# Lecture Notes: Building a Nanobody Interface on a DUF4298 Protein

The target is a DUF4298 domain-containing protein from Alcaligenaceae.

Target sequence: MDDRIKNIQKHEATLDKGQELVERLGALLAEWERYHPDFKALMTYYGSEQWHEDVQACDEGAFSDIQRGVLSEDGVFDLYGEQRGLNLKMIRTAVDYLEG

Starting binder, a nanobody, numbered sequentially along the chain: QVQLVESGGGSVQAGGSLRLSCVASGDISSFYAMGWFRQAPGKEREGVAALIVEDGFTYYADSVKGRFTVSLDNAKNTVYLQMNSLKPEDTALYYCAALDDTGPGLTRAGTYDYWGQGTQVTVSA

Modelled complex:
């Protein structure tokens, strides 16, 4: 009796967590899809002729009144690499789920 | 298990060039990213250059951009750092590092899984 109740409670908790994860992931994926065109525009700008001109101007003292992290390589490199790596992990996770 | 071995360090005059090599014991194509880091005496280890192994997308620290080039030779299982126009402030112990899978801050030393022993670069005025 007590073991049956604990087993039901364990599976109910598993169900509840799964429902929460699916809802949060679905919402984040939708937001990420809406973001993707902006990322494409960022990557077109990064390393372009205009970007190099802006970096040079920044080195000469321009743009001091604004945030300009996009004019250094570290932030863009981190975003690119982390986003790419996360997508590869999602592919692997999906394959594992469907083959399991 | 994974071993990274740096070589190519040495002493040069300012304005000179050196090429560092890092040979991996495992298949380099299995890593997500590889990078070069350096540490001068009394300073923290800092990122110098890095690349995403599969697509070759690269990063250079502002202090070395235009002077250093990172590259990969899959056939030799080796990553290189070509250092041109060397300055005294480039003097440091240079480390090769590799990352198995993505993590937060691919320019940060703390993210990398495997490290070499380092090779000394000394640039005299």
């Amino acid at each position: 009796m007590d073991d049956r109740i604990k087993n039901i409670q364990k599976h109910e908790a598993t169900l509840d967590k799964g429902q929460e994860l699916v809802e949060r992931l679905g919402a984040l994926l939708a937001e990420w899809e809406r973001y993707h065109p902006d990322f494409k525009a960022l990557m077109t700008y990064y390393g372009s002729e205009q970007w190099h001109e802006d970096v040079q101007a920044c080195d000469e003292g321009a743009f001091s009144d604004i945030q300009r992290g996009v004019l250094s390589e570290d932030g863009v490199f981190d975003l690119y690499g982390e986003q790419r790596g996360l997508n590869l992990k999602m592919i692997r996770t999906a394959v594992d789920y469907l083959e399991g | 298990q994974v071993q990274l071995v740096e070589s190519g360090g040495g002493s040069v005059q300012a304005g000179g060039s050196l090429r560092l090599s890092c040979v991996a014991s495992g298949d380099i194509s299995s890593f997500y990213a590889m990078g070069w880091f350096r540490q001068a005496p009394g300073k923290e280890r800092e990122g110098v250059a890095a690349l995403i192994v599969e697509d070759g997308f690269t990063y250079y620290a502002d202090s070395v951009k235009g002077r250093f080039t990172v590259s990969l030779d899959n056939a030799k299982n080796t990553v290189y750092l070509q250092m041109n126009s060397l300055k005294p402030e480039d003097t440091a112990l240079y480390y090769c590092a590799a990352l198995d899978d993505t993590g937060p801050g691919l320019t940060r030393a703390g993210t990398y899984d495997y490290w070499g022993q380092g090779t000394q670069v000394t640039v005299s005025a």

Structures and outcomes alike are computed, not measured: each effect comes from comparing the interface scores that a structure prediction model gives to the designs.

## Trial 1: Y59F/T102D

Entry note: the Y59F/T102D variant of this binder is predicted to bind the target far less tightly than the starting design, which remains the working design. In that design, the binder's Y59 (CDR2) lies against the target's E73, D74 and F77, while T102 (CDR3) rests on G85. The model cannot place either new side chain with confidence, so the new contacts are unknown. One possible reason is that D102 puts a charge where the binder had only a packing contact with a glycine. The swaps came together, so neither can be blamed alone.

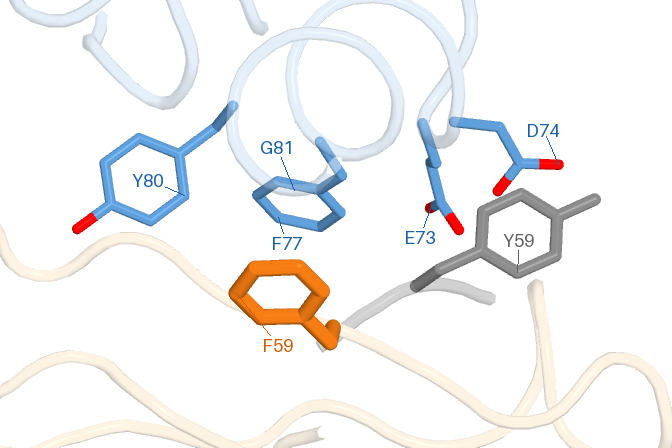
Close-up of Y59F, with the old side chain in gray, the new one in orange and target residues including E73, D74 and F77 in blue. Only one of the repeated predictions is pictured each time, with dashes for its possible hydrogen bonds; the text counts only contacts that most of the models share.

## Trial 2: I52Y/G103P

The binder with I52Y/G103P should, by prediction, bind the target far less avidly than the working design, which is kept. I52 (CDR2) is a nonpolar side chain set against the target's F77. G103 (CDR3) makes only marginal contact with E82. Neither replacement gets a reliable position in the model. Tyrosine is much bulkier than isoleucine and may not fit the same space, but proline also stiffens a backbone, and the pair does not separate the two effects.

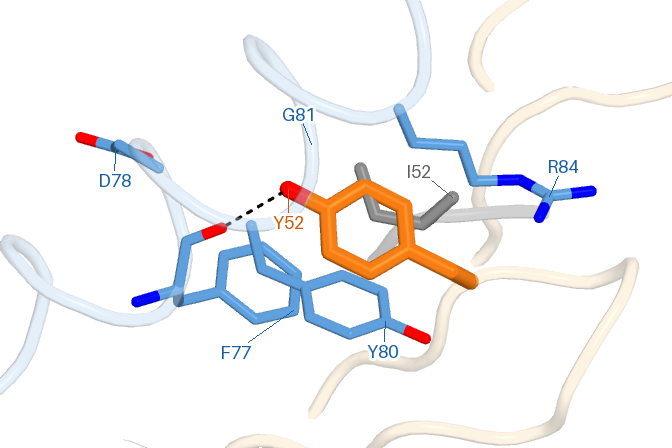
Close-up of I52Y, with target residues including F77, Y80 and G81.

## Trial 3: D55Y

Mutant: D55Y; predicted classification: strongly affinity-reducing. The working design is unchanged. This swap stands alone, so the predicted loss belongs to position 55. D55 (CDR2) forms a salt bridge with the target's R84, hydrogen-bonds to Y80 and packs against both. The model gives Y55 no trustworthy placement. The likely reason is charge: tyrosine is neutral and cannot replace aspartate's salt bridge to an arginine.

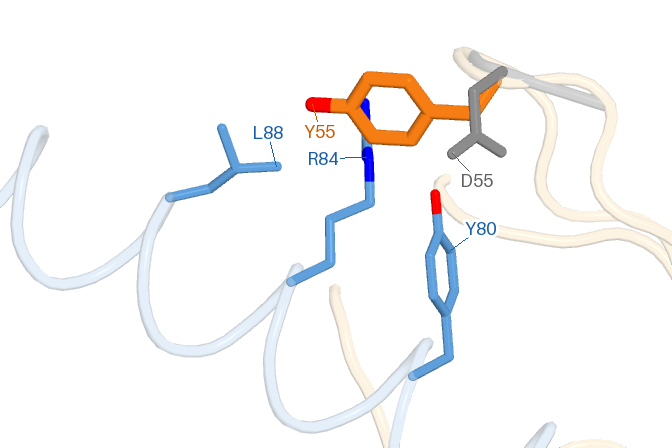
Close-up of D55Y, the variant laid onto the earlier design's pose, with target residues Y80, R84 and L88.

## Trial 4: D55N/G103N

Introduced into the working design, D55N/G103N is predicted to produce a large loss in binding to the target, and it is not carried forward. Asparagine is nearly the same size as aspartate but has no negative charge. D55 starts with its salt bridge to R84 and hydrogen bond to Y80, and G103 with its slight contact at E82. Where the two asparagines settle is unclear. Losing the charge opposite R84 is a plausible cause, though G103N may contribute.

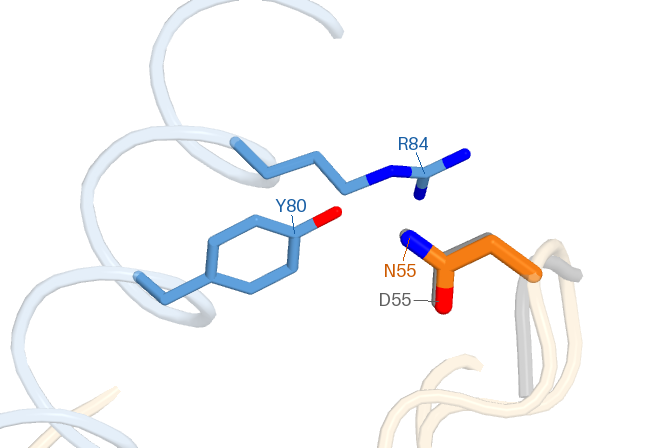
Close-up of D55N, the variant laid onto the earlier design's pose, with target residues Y80 and R84.

## Trial 5: E54Q/T107M

Entry note: the E54Q/T107M variant of this binder is predicted to bind the target far less tightly than the working design, which stays in place. E54 (CDR2) packs against the target's R84 and forms a salt bridge with it. T107 (CDR3) lies against D74 and F77, and hydrogen-bonds to D78 through both its backbone and its side chain. The model settles on no pose for Q54 or M107. Both swaps remove polar chemistry: glutamine lacks the charge, and methionine lacks the hydroxyl. Either loss could matter, and the trial cannot say which dominates.

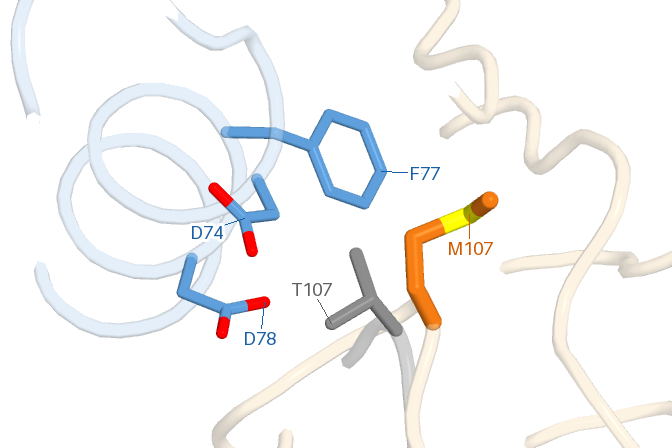
Close-up of T107M, the variant laid onto the earlier design's pose, with target residues D74, F77 and D78.

## Trial 6: D55P/Y59R

The binder with D55P/Y59R is expected to bind the target far less avidly than the working design, so the swaps are dropped. R59 might look attractive on paper, since Y59 sits beside the acidic E73 and D74. At position 55, however, proline can supply neither the salt bridge to R84 nor the hydrogen bond to Y80 that D55 makes. The model leaves both new residues without a dependable position. The lost acid probably hurts, but the effect of R59 stays hidden behind it.

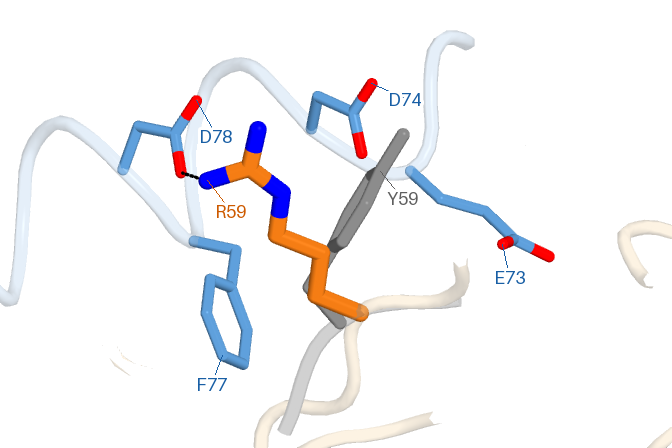
Close-up of Y59R, with target residues E73, D74, F77 and D78.

## Trial 7: Y32R

Mutant: Y32R; predicted classification: affinity-reducing. The working design does not change. Y32 (CDR1) rests on the target's G81 and G85, and its side chain hydrogen-bonds to the backbone of both. R32 has no confident placement. As the only swap, it accounts for the predicted loss. A likely reason is that a long, charged side chain is a poor substitute for a flat aromatic ring lying on glycines.

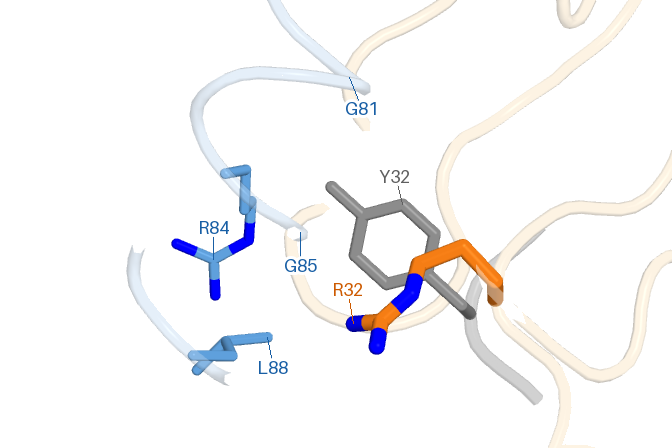
Close-up of Y32R, with target residues G81, R84, G85 and L88.

## Trial 8: Y32F/I52L

Introduced into the working design, Y32F/I52L is predicted to produce a gain in binding to the target, and this variant becomes the working design. F32 gives up the hydrogen bonds to G81 and G85 but still lies against both. L52 keeps I52's contact with F77 and adds Y80 and G81. Elsewhere, L106 (CDR3) gains contact with E82, while T107 loses its backbone hydrogen bond to D78. The wider nonpolar contact may outweigh the lost hydrogen bonds, but the swaps share the credit.

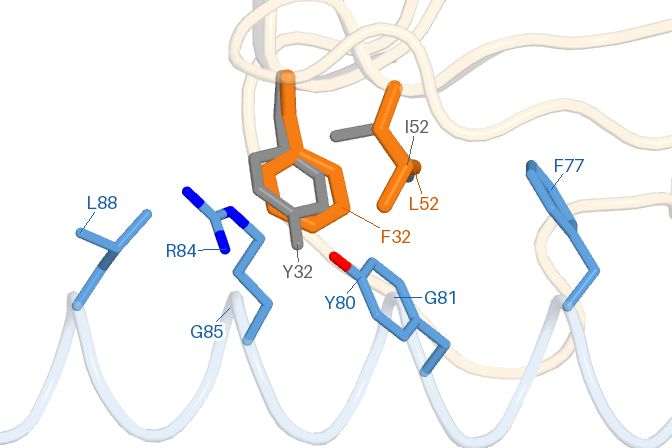
Close-up of Y32F and I52L, with target residues including F77, Y80, G81 and G85.

## Trial 9: G103N/G105N

Entry note: the G103N/G105N variant of this binder is predicted to bind the target far less tightly than the working design, which is retained. Both glycines are in CDR3. G105 makes a backbone hydrogen bond to the target's E82, and G103 just reaches the same residue. The asparagines have no reliable pose. Glycine allows backbone shapes that other residues resist, so side chains here may disturb the loop. The trial does not show which glycine matters more.

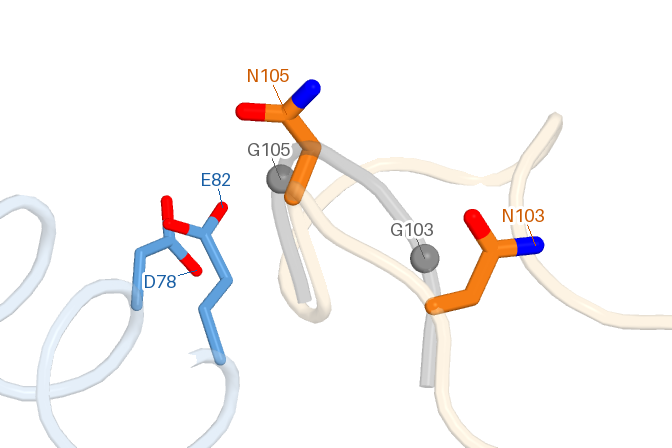
Close-up of G105N and G103N, with target residues D78 and E82.

## Trial 10: D101G

The binder with D101G should, by prediction, bind the target less avidly than the working design, which remains as it was. D101 (CDR3) forms a salt bridge with the target's R92. Glycine has no side chain with which to make one, and the model is unsure where the altered residue lies. With a single swap, the inference is fairly direct: removing the acid costs an attraction to R92.

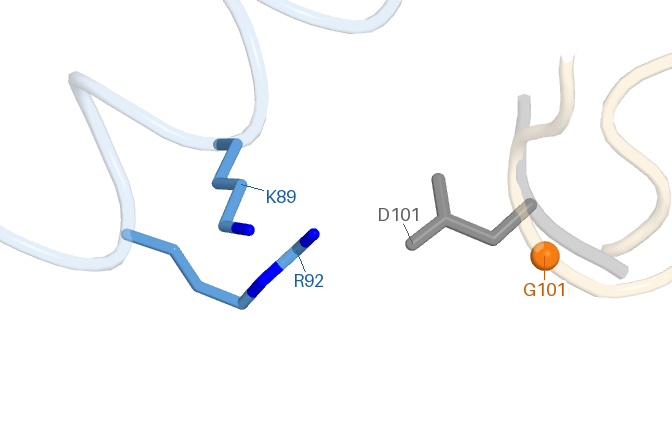
Close-up of D101G, with target residues K89 and R92.

## Trial 11: F57W/G103T

Mutant: F57W/G103T; predicted classification: strongly affinity-reducing. The working design carries on unaltered. F57 (CDR2) is surrounded by the target's M43, Y46, F77 and Y80, a largely nonpolar and aromatic setting. Tryptophan is also aromatic but larger, and may be too big for the space phenylalanine fills. Neither W57 nor T103 is placed with confidence, and G103T could share the blame.

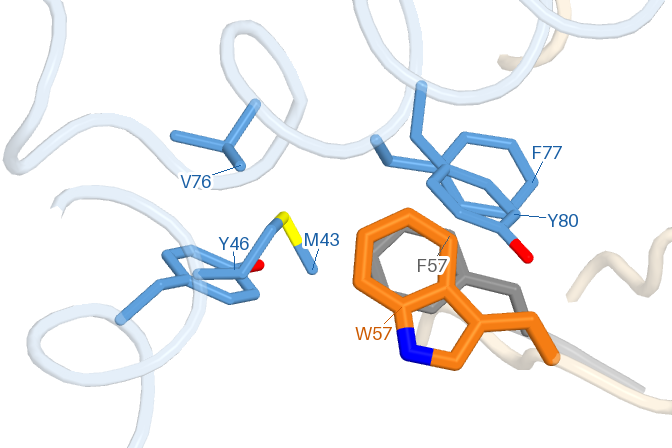
Close-up of F57W, with target residues M43, Y46, V76, F77 and Y80.

## Trial 12: T107S

Introduced into the working design, T107S is predicted to produce a gain in binding to the target, and it is carried forward. At this stage T107 packs against the target's D74 and F77. S107 keeps D74, gives up F77, and hydrogen-bonds to D78 through both backbone and side chain. Nearby, Y60 now packs against E73, and D62 hydrogen-bonds to S72. Serine keeps the hydroxyl without threonine's methyl group, and this smaller size may let it sit better beside D78.

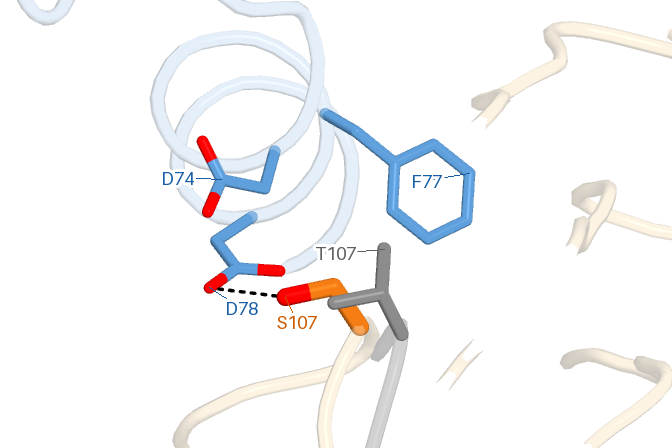
Close-up of T107S, with target residues D74, F77 and D78.

## Trial 13: T102I/G103K

Entry note: the T102I/G103K variant of this binder is predicted to bind the target far less tightly than the working design, which is kept. T102 rests on the target's G85, and G103 lies at the edge of E82. A lysine near a glutamate might seem promising, yet neither new side chain gets a settled position. Two larger side chains in adjacent positions may crowd this part of CDR3, but the contacts do not show how.

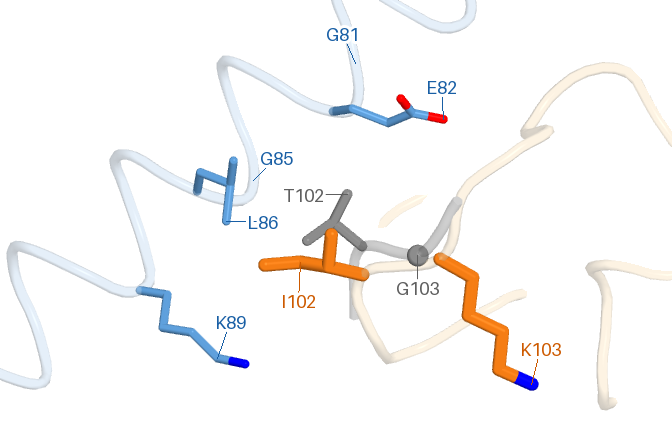
Close-up of T102I and G103K, with target residues including E82, G85 and L86.

## Trial 14: Y59S/L106M

The binder with Y59S/L106M is expected to bind the target far less avidly than the working design, which stays. Here the model does place both residues. S59 still meets E73 and F77 but loses D74, and D62 loses its hydrogen bond to S72. M106 keeps all of L106's listed contacts: packing against F77, G81 and E82, and the backbone hydrogen bond to D78. This hints that losing the large aromatic ring at 59 matters more, though the paired swaps cannot prove it.

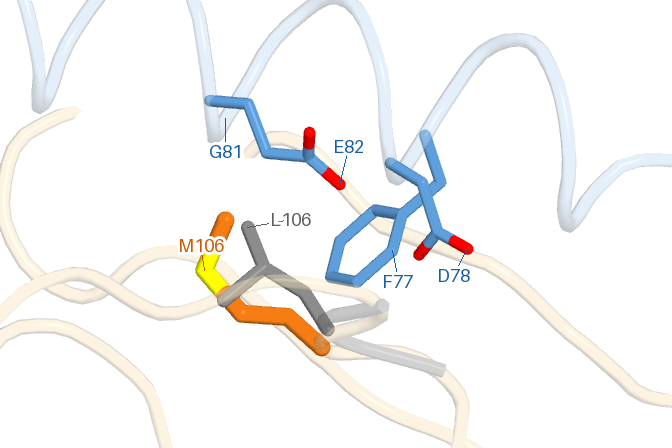
Close-up of L106M, with target residues F77, D78, G81 and E82.

## Trial 15: E54D/T58N

Mutant: E54D/T58N; predicted classification: affinity-enhancing. This variant becomes the working design. D54 keeps the salt bridge to the target's R84 with a shorter side chain. N58 (CDR2), like T58, only grazes Y46, E73 and F77. Next door, D55 gains packing against R84, while Y60 loses its packing against E73. The closer engagement of R84 may help, but these small changes do not fully explain the gain, and neither swap can claim it alone.

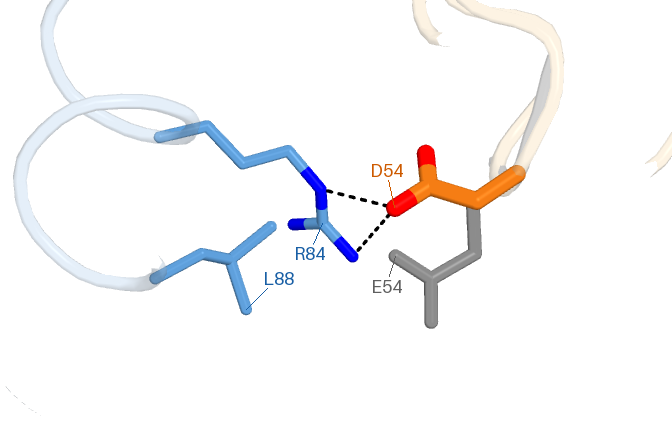
Close-up of E54D, with target residues R84 and L88.

## Trial 16: T102L/G103L

Introduced into the working design, T102L/G103L is predicted to produce a loss in binding to the target, and it is set aside. L102 actually touches more of the target, adding E82 and L86 to G85, while L103 stays at the fringe of E82. But the neighboring D101 loses its salt bridge with R92. That lost charge pairing may outweigh the added nonpolar contact, in keeping with the predicted loss for D101G.

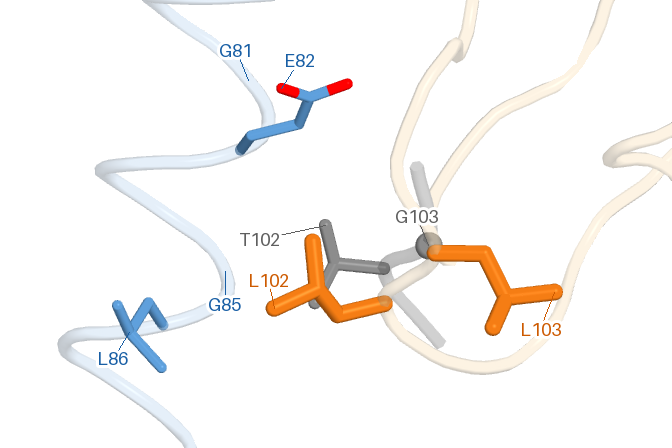
Close-up of T102L and G103L, with target residues G81, E82, G85 and L86.

## Trial 17: L52V/F57L

Entry note: the L52V/F57L variant of this binder is predicted to bind the target far less tightly than the working design, which is left unchanged. L52 lies against the target's F77, Y80 and G81, and F57 against M43, Y46, F77 and Y80. Both replacements are nonpolar but smaller, and the model places neither securely. They probably fill the space less well, and F57L also removes an aromatic ring. The two effects cannot be separated.

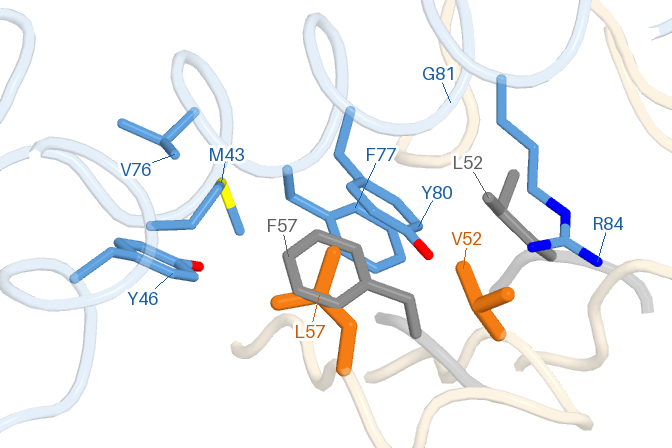
Close-up of F57L and L52V, with target residues including M43, Y46, F77 and Y80.

## The final design

The best design overall is the one reached in trial 15. It carries Y32F, I52L, E54D, T58N and T107S, and is predicted to bind far better than the starting design.

Final binder sequence: QVQLVESGGGSVQAGGSLRLSCVASGDISSFFAMGWFRQAPGKEREGVAALLVDDGFNYYADSVKGRFTVSLDNAKNTVYLQMNSLKPEDTALYYCAALDDTGPGLSRAGTYDYWGQGTQVTVSA

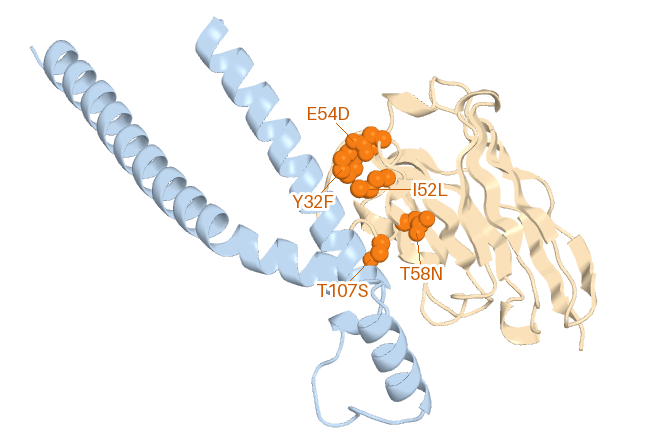
The whole final complex, target in pale blue and binder in pale orange, with the side chains that differ from the start as orange spheres.

## What this target wants from a binder

The predictions favor acids facing the target's arginines. Position 55 is the clearest case: D55Y alone brings a large predicted loss, and the asparagine and proline pairs agree. Position 54 accepts glutamate or aspartate, while glutamine fails in a pair. D101, opposite R92, is supported by the single swap D101G.

Around F77, Y80 and G81, they favor nonpolar side chains of the right size. Leucine at 52 belongs to a winning pair, whereas tyrosine and valine there appear only in losing ones. Phenylalanine looks best at 57, since larger tryptophan and smaller leucine both lose, though always with a partner. At 32, an aromatic ring on G81 and G85 suits better than arginine. Tyrosine is the safe choice at 59, where every replacement tried sits in a losing pair.

Beside D78, position 107 favors a small side chain with a hydroxyl: serine improves on threonine by itself, and methionine loses in a pair.

Finally, be wary of altering T102, G103 or G105 in CDR3. Every such change accompanies a predicted loss, but none was tested alone, so this is a caution and not a rule. Avoid removing the acids, overfilling or underfilling the nonpolar contacts, and judging a swap by added contact alone: T102L/G103L gains contact, yet is still predicted to bind less well.